Nanobody variants against a bacterial GIY-YIG domain-containing protein

Target, a GIY-YIG domain-containing protein from bacteria: MGKTYFVYILASRKYGALYIGVTNDLVGRVYTHREELVRGQTSRYHIHSLVYFEVFEDIDEAILREKRLKKWRRAWKIELIEQGNPEWTDLYPELAAHW

Starting nanobody, numbered sequentially along its chain: AVQLQASGGGFVQPGGSLRLSCAASGFAFRGSAMGWFRQAPGKEREFVSAIITINDRTYYADSVKGRFTISRDNSKNTVYLQMNSLRAEDTATYYCARGSYSGIFSFRGGGDVIVWGQGTQVTVSS

Predicted starting complex, target first:
């Protein structure tokens, strides 16, 4: 298995506060946000629902994408989320389940 | 039960087009890795295309880039493969496949497939 990196978006609710991050362990990282195990913006504003992610082979591409998305206007982030997830369904429970 | 139902195969002349569909049920479609593979008689199954169903990032084998387009319709739990400019070497049984979000790059090599669909035959002949 090659290395895999994720750029992800968390939301507090539909049209709520957004958080963008990058990780090599999507389920584990989102778990720490949901349990508020790390102090920061997501624990302060209860930003826990995983609503979007992208997958990369190259860490530099993932970091660059994360930096670019953080600079996007809020409306563009919302449009990105809604192309695949218009109801803002929390993706975490199904991704964390073993199939 | 998890099911992948592939359809849209058929006979077509070189240069022609076909659209394959793969309807999925019995699992959380959004956020899955979904893809297409193909196998010609006497050959190993090979990767064709894949998508993660939460975004529009797509992956293609070099042999089909520019001719094939994978897409998704999450309201129908369906992925599509639009095949244009078909050639005789595209003749194969095409399989829809599902993998986990974390295995997309192994998926391209044939690894980490969780579910295979039934094949649909594509025949490109004069």
């Amino acid at each position: 298995m090659g290395k895999t990196y994720f750029v992800y978006i968390l939301a507090s609710r539909k049209y709520g506060a957004l958080y963008i991050g990058v990780t090599n362990d999507l389920v584990g990282r989102v778990y720490t946000h949901r349990e508020e195990l790390v102090r920061g913006q997501t624990s302060r504003y209860h930003i826990h629902s995983l609503v979007y992610f992208e997958v990369f082979e190259d860490i530099d591409e993932a970091i660059l994408r994360e930096k670019r998305l953080k600079k996007w206007r809020r409306a563009w982030k919302i449009e990105l989320i809604e192309q695949g997830n218009p109801e803002w369904t929390d993706l975490y429970p199904e991704l964390a389940a073993h199939w | 039960a998890v099911q992948l139902q592939a359809s849209g195969g058929g006979f077509v002349q070189p240069g022609g087009s076909l659209r394959l569909s793969c309807a999925a049920s019995g699992f959380a479609f959004r956020g899955s890795a979904m893809g297409w593979f193909r196998q010609a008689p006497g050959k190993e199954r090979e990767f064709v295309s894949a998508i993660i169903t939460i975004n529009d990032r797509t992956y293609y084998a070099d042999s089909v880039k520019g001719r094939f387009t994978i897409s998704r319709d999450n309201s129908k739990n369906t992925v599509y493969l639009q095949m244009n400019s078909l050639r005789a070497e595209d003749t194969a049984t095409y399989y829809c496949a599902r993998g986990s979000y974390s295995g997309i790059f192994s998926f391209r090599g044939g690894g980490d497939v969780i579910v295979w669909g039934q094949g649909t035959q594509v025949t490109v002949s004069s």

All structures and binding effects here are computed estimates that only experiments could confirm.

1. Problem: With the starting nanobody as the template, what does R57I + I114W do? Solution: Predicted binding is improved, and this variant becomes the template. In the binder's CDR2, Arg57 lies against target Glu54 and Phe56, whereas Ile57 meets target Val55, a plausible hydrophobic match, although binder Ile52 loses that residue. In CDR3, Ile114 grazes target Trp99 and Trp114 makes no lasting contact. Neither swap can be credited alone.

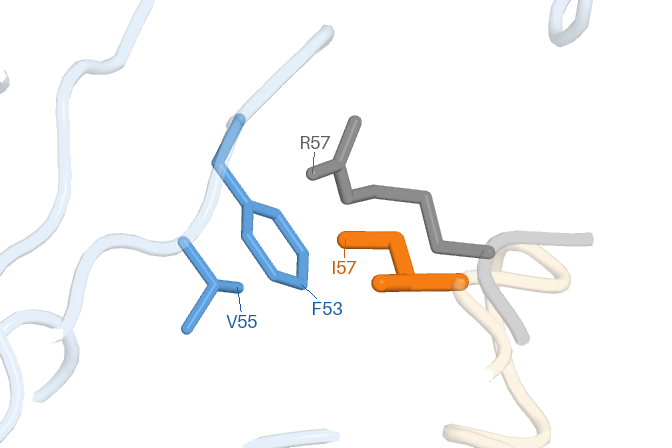
R57I near target Phe53 and Val55, with the old binder laid onto the new pose, the old side chain gray, the new one orange and target residues blue. The close-ups each come from a single predicted structure, whose polar contacts are dashed; the discussion ignores those that don't recur across predictions.

2. Problem: How does the template respond to I57L + Y101L? Solution: Predicted binding is much weaker. Binder Leu57 keeps target Val55 and adds Glu54. In CDR3, Tyr101 covers target Phe6, Leu26, Val27 and Leu95, but Leu101 moves to target Phe53 and Trp99, the latter also reached by binder Ser102. Leaving that hydrophobic patch probably costs more than the new contacts return.

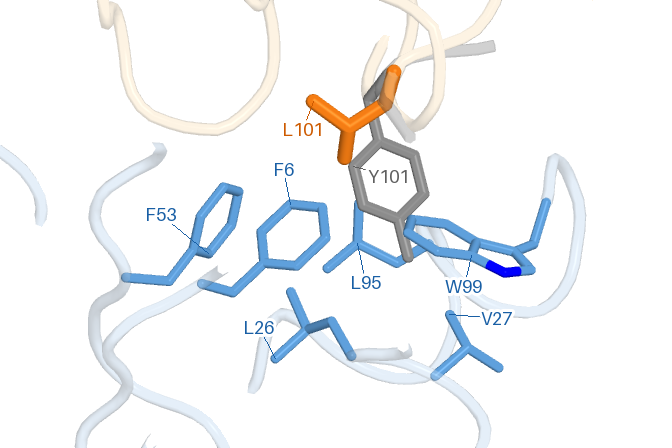
Y101L among target Phe6, Leu26, Val27, Phe53, Leu95 and Trp99.

3. Problem: What follows from I57T + F105L? Solution: By the model, this variant is far less likely to bind. In the template, Ile57 touches target Val55, and CDR3's Phe105 rests across target Thr4, Val55, Phe56 and Glu57. Both swaps remove nonpolar surface, a possible cause, but the variant cannot be placed reliably on the target.

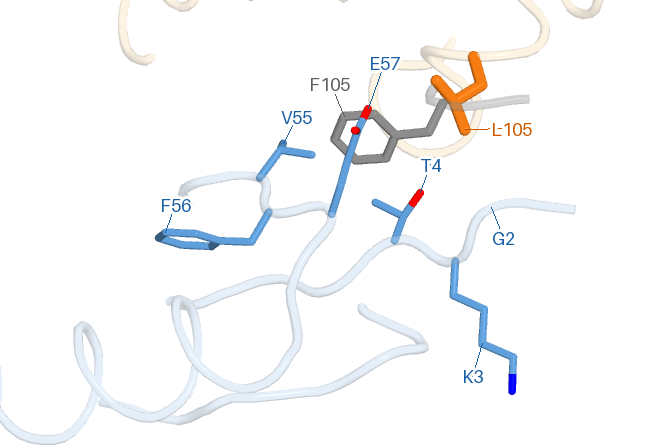
F105L beside target Thr4, Val55, Phe56 and Glu57.

4. Problem: What about A28N + F105L? Solution: Predicted binding is reduced. In CDR1, Ala28 only brushes target Trp99, while Asn28 leans on it and hydrogen-bonds to the backbone of target Glu94 and Ala97. Binder Leu105 retains target Thr4 and Glu57 but gives up Val55 and Phe56. That hydrophobic loss may outweigh the added hydrogen bonds.

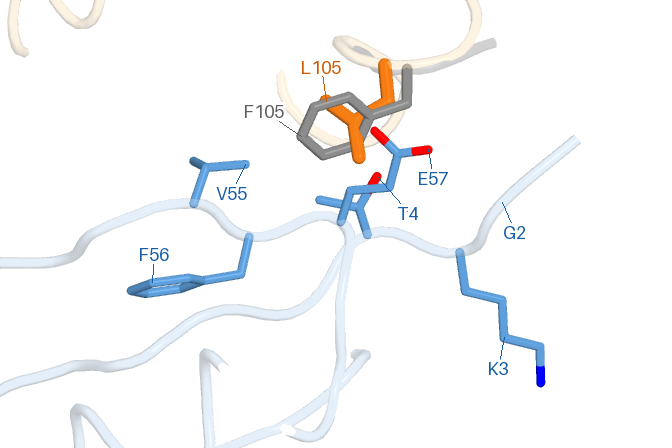
F105L with target Thr4 and Val55 through Glu57.

5. Problem: How does CDR1 take A28I + R30L? Solution: Predicted binding falls sharply. The template's Ala28 lightly touches target Trp99 and its Arg30 lies along target Glu94, but neither replacement holds a contact. The binder shifts, separating its Asn55 from target Phe53 and its Ser102 and Phe105 from target Thr4. This acidic spot may suit polar partners better.

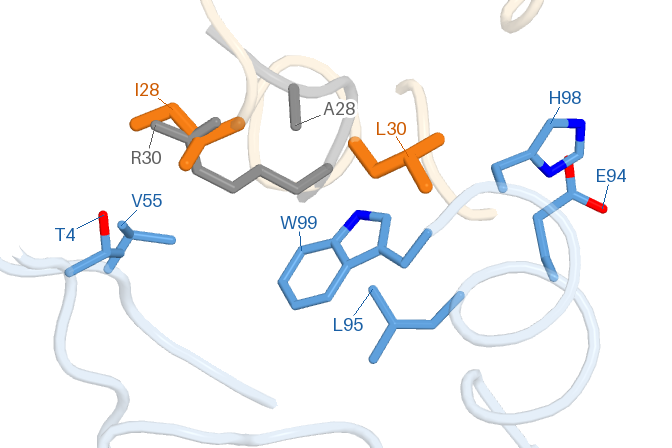
A28I + R30L with target Glu94, Leu95, His98 and Trp99, the old binder laid onto the new pose.

6. Problem: Where does A28V + I54F lead? Solution: Predicted binding is greatly reduced. The binder's Ile54, in CDR2, nestles against target Phe53, Leu91 and Leu95, while its Ala28 hardly reaches target Trp99. A rigid aromatic ring may not fit where isoleucine does, but no dependable structure emerges, and Val28 could share the blame.

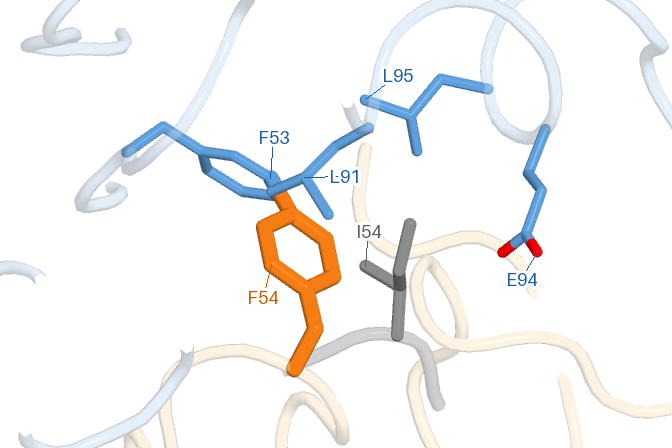
I54F near target Phe53, Leu91, Glu94 and Leu95.

7. Problem: What is the effect of G31L + F105L? Solution: The model makes binding much less likely and offers no trustworthy arrangement of the complex. Gly31, in the template's CDR1, skims target Glu94 and Leu95, so a leucine could crowd them. Losing the binder's Phe105 ring beside target Val55 and Phe56 may add to the cost.

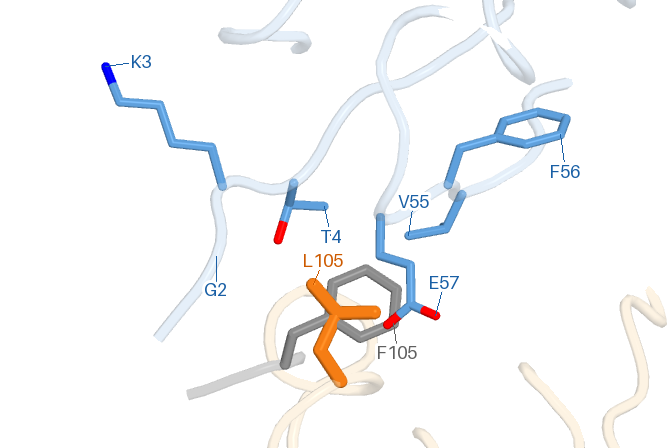
F105L near target Gly2 through Thr4 and Val55 through Glu57.

8. Problem: How does A28N + T53V compare with the template? Solution: Predicted binding is stronger, and both swaps enter the template. Binder Asn28 again replaces alanine's faint touch with contact to target Trp99 and hydrogen bonds to the backbone of target Glu94 and Ala97. Neither threonine nor valine at CDR2 position 53 steadily engages the target. The amide offers the visible explanation, though an indirect contribution from Val53 remains possible.

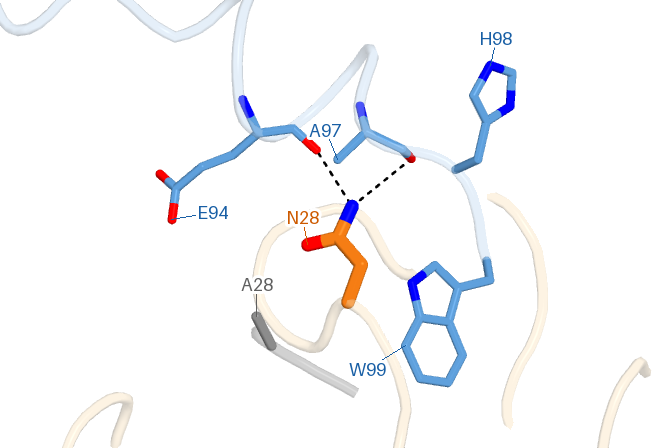
A28N beside target Glu94, Ala97, His98 and Trp99.

9. Problem: What happens with N55L + F105L? Solution: This variant is less likely to bind, by the model. In CDR2, Asn55 touches target Phe53 and hydrogen-bonds to its backbone; Leu55 forgoes the bond and spreads over target Tyr52, Phe53, Gly84 and Leu91. Binder Leu105 again loses target Val55 and Phe56, and binder Ile57 also leaves Val55. The resemblance to variant 4 casts suspicion on F105L.

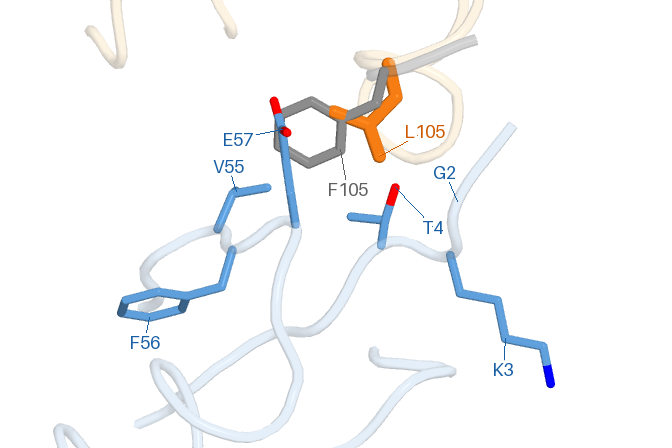
F105L alongside target Thr4, Val55, Phe56 and Glu57.

10. Problem: What should we expect from N28L + Y101W? Solution: Predicted binding is far weaker. Binder Leu28 loses asparagine's hydrogen bonds and its contact with target Trp99. Binder Trp101 keeps target Phe6, Leu26 and Leu95, adds Val27, Phe53 and Trp99, and hydrogen-bonds to the Leu95 backbone. The nanobody also moves: its Phe29, Ile52 and Ile54 gain contacts, but its Ile57 leaves target Val55, and its Ser102 and Phe105 leave target Thr4. The additions apparently fail to repay the losses.

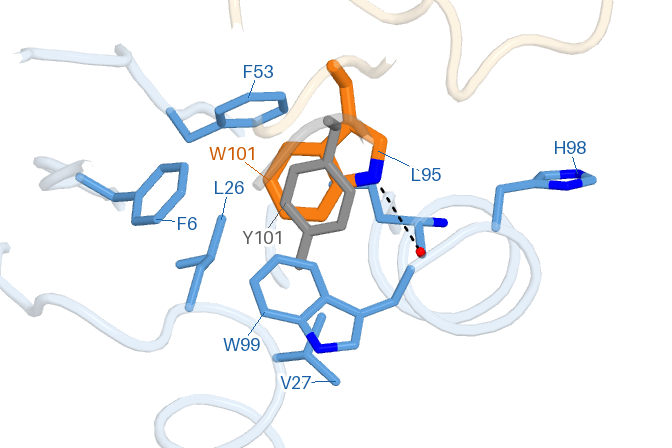
Y101W among target Phe6, Leu26, Val27, Phe53, Leu95 and Trp99.

11. Problem: How does G31L + F105L fare now that the template carries Asn28 and Val53? Solution: Predicted binding is again greatly reduced, with no reliable placement of the binder. Crowding near target Glu94 and Leu95, and poorer coverage of target Val55 and Phe56, remain plausible causes.

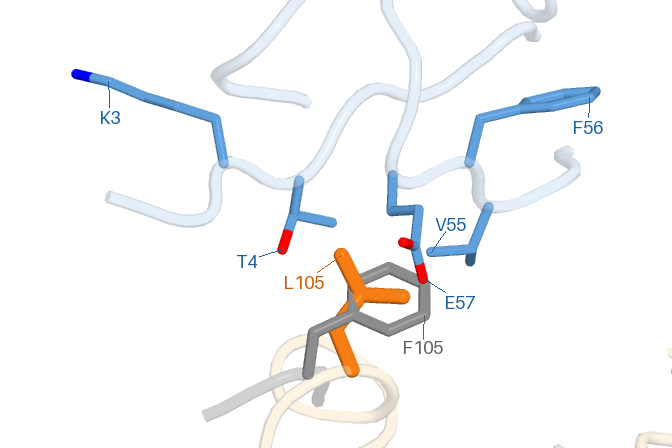
F105L with target Lys3, Thr4, Val55, Phe56 and Glu57.

12. Problem: And if the pair is G31L + D56N? Solution: By the model, binding is much less likely, and the complex is too uncertain to read. The template's Asp56, in CDR2, has no stable target partner, whereas its Gly31 sits just within reach of target Glu94 and Leu95. Since binder Phe105 is retained, the case against Leu31 grows, though Asn56 is not cleared.

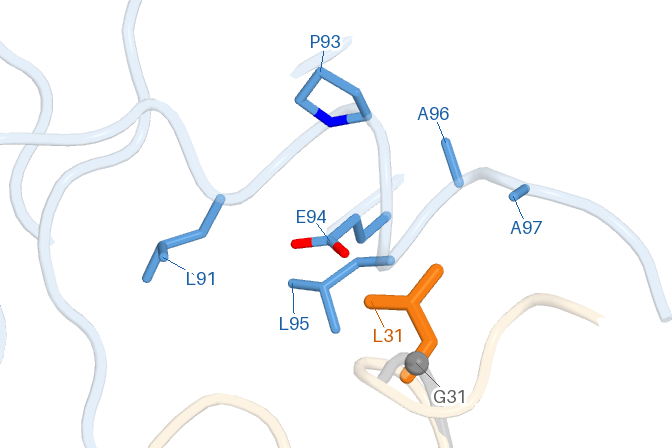
G31L near target Glu94 and Leu95, with the variant laid onto the earlier design's pose.

13. Problem: What do the aromatic swaps F27Y + F105W bring? Solution: They bring much weaker predicted binding. In CDR1, Phe27 scarcely meets target Trp99, while Tyr27 contacts target His98 and Trp99 and hydrogen-bonds to their backbone. Binder Trp114 also reaches target Trp99. Binder Trp105 keeps target Thr4, Phe56 and Glu57 and bonds to the Phe56 backbone, but loses Val55. That loss may matter, yet the contacts do not explain so large a drop.

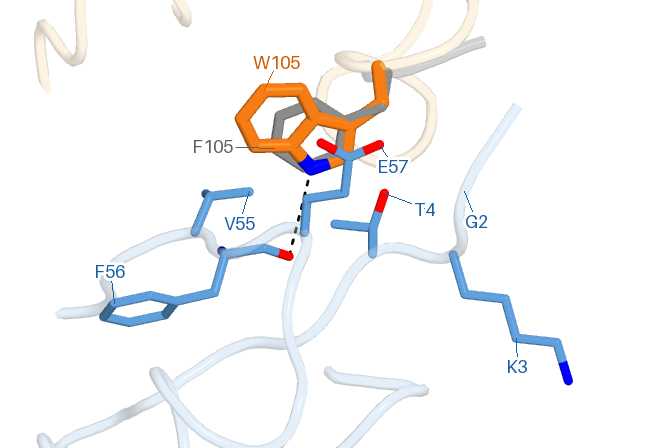
F105W beside target Thr4, Val55, Phe56 and Glu57.

14. Problem: What comes of R30S + G31N in CDR1? Solution: Predicted binding drops steeply. The template's Arg30 forms a salt bridge with target Glu94, which a short, neutral serine cannot reproduce. Binder Asn31 adds bulk where glycine just grazes target Glu94 and Leu95. Either could be responsible, and there is no credible bound structure to inspect.

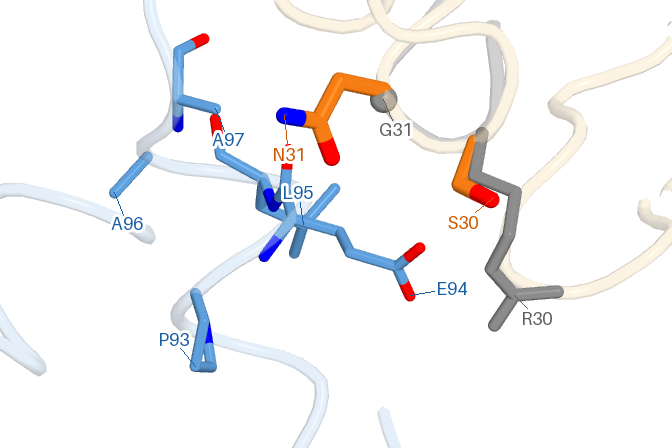
R30S + G31N near target Pro93 through Ala97, with the variant laid onto the earlier design's pose.

15. Problem: How does CDR3 respond to F105L + S106W? Solution: The variant is far less likely to bind, according to the model, and its position is unresolved. It gives up the ring that spans target Thr4, Val55, Phe56 and Glu57. It also puts a large indole where binder Ser106 only brushes target Met1, which may be hard to accommodate.

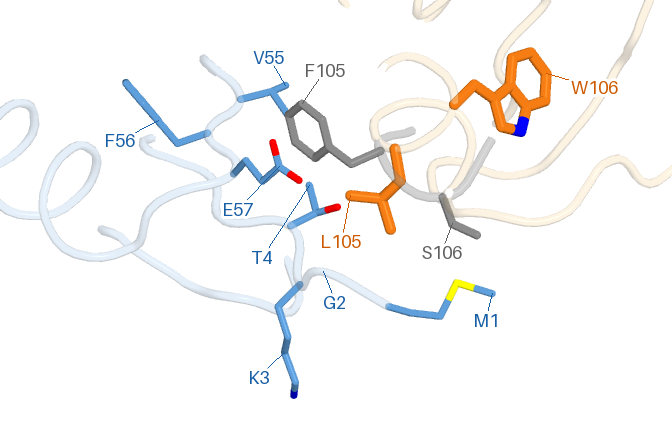
F105L + S106W near target Met1 through Thr4 and Val55 through Glu57, with the variant laid onto the earlier design's pose.

16. Problem: What results from N55L + W114I? Solution: Predicted binding is improved, and the template takes both swaps. Binder Leu55 trades asparagine's hydrogen bond to the target Phe53 backbone for a seat against Tyr52, Phe53 and Leu91, a nonpolar surface that should suit it. Binder Ile52 and Ile57 also meet target Phe53, with Ile57 leaving target Val55. Binder position 114 has no steady contact either way. The contrast with variant 9 suggests that Leu55 is useful alongside Phe105, though W114I may contribute.

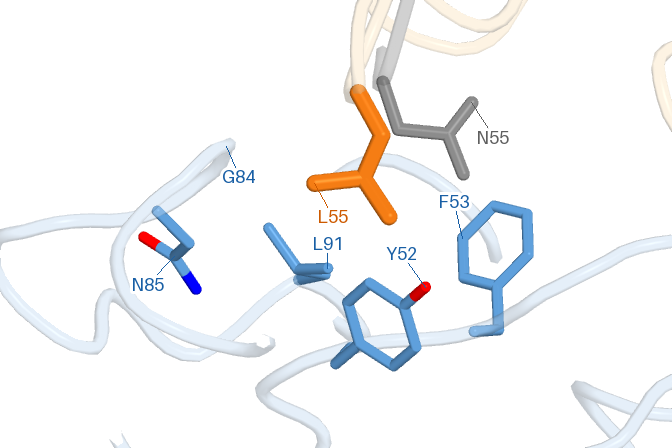
N55L among target Tyr52, Phe53, Gly84, Asn85 and Leu91.

17. Problem: What does N28L + I57R do? Solution: Predicted binding is much weaker, so the template stands. Binder Asn28 rests on target Trp99 and hydrogen-bonds to the backbone there and at Glu94, whereas Leu28 only meets target His98. Binder Arg57 loses isoleucine's contact with target Phe53 and finds no steady substitute. The binder's Ile52 moves from target Phe53 to Val55, its Tyr101 gains target Phe53, and its Leu55 loses target Tyr52 and Leu91. Both CDR1 and CDR2 appear to loosen.

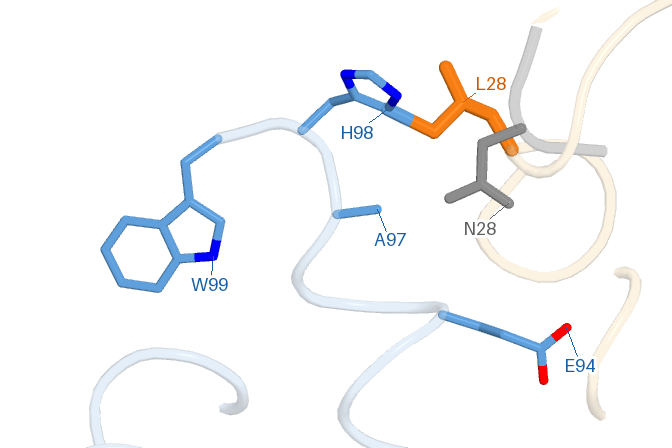
N28L beside target Glu94, Ala97, His98 and Trp99.

The best design overall is variant 16, which differs from the start by A28N + T53V + N55L + R57I. Its predicted binding is much stronger than the starting nanobody's, and its interface is modelled with confidence.

Final sequence: AVQLQASGGGFVQPGGSLRLSCAASGFNFRGSAMGWFRQAPGKEREFVSAIIVILDITYYADSVKGRFTISRDNSKNTVYLQMNSLRAEDTATYYCARGSYSGIFSFRGGGDVIVWGQGTQVTVSS

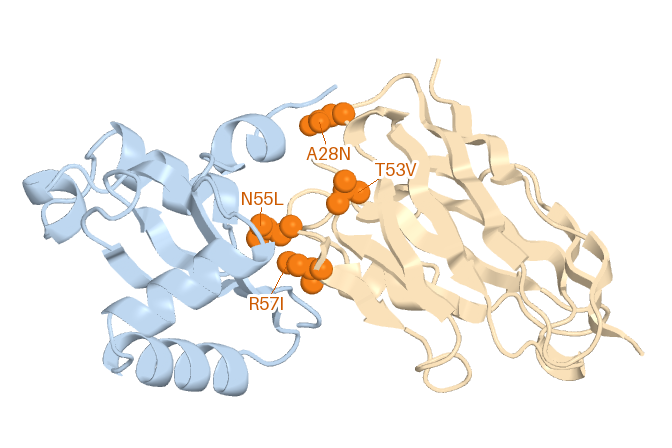
The whole final complex, with the target pale blue, the binder pale orange and the side chains that differ from the start as orange spheres.

What, then, does this target want? The predictions favor a hydrophobic interface supported by specific polar contacts. In CDR3, they favor Tyr101 against target Phe6, Leu26 and Leu95, Phe105 across target Thr4, Val55, Phe56 and Glu57, and a hydrogen bond from the binder's Ser102 backbone to target Thr4. In CDR2, they favor aliphatic side chains, with Ile52, Ile54, Leu55 and Ile57 gathered around target Phe53. In CDR1, they favor Asn28 for hydrogen bonding to the target backbone, Arg30 for a salt bridge with target Glu94, and the tiny Gly31.

The predictions disfavor variants with leucine or tryptophan at binder positions 101 or 105, a branched hydrophobic residue at 28, a neutral one at 30, added bulk at 31, phenylalanine at 54, or threonine or arginine at 57. Because the swaps come in pairs, each of these single-position preferences is an inference.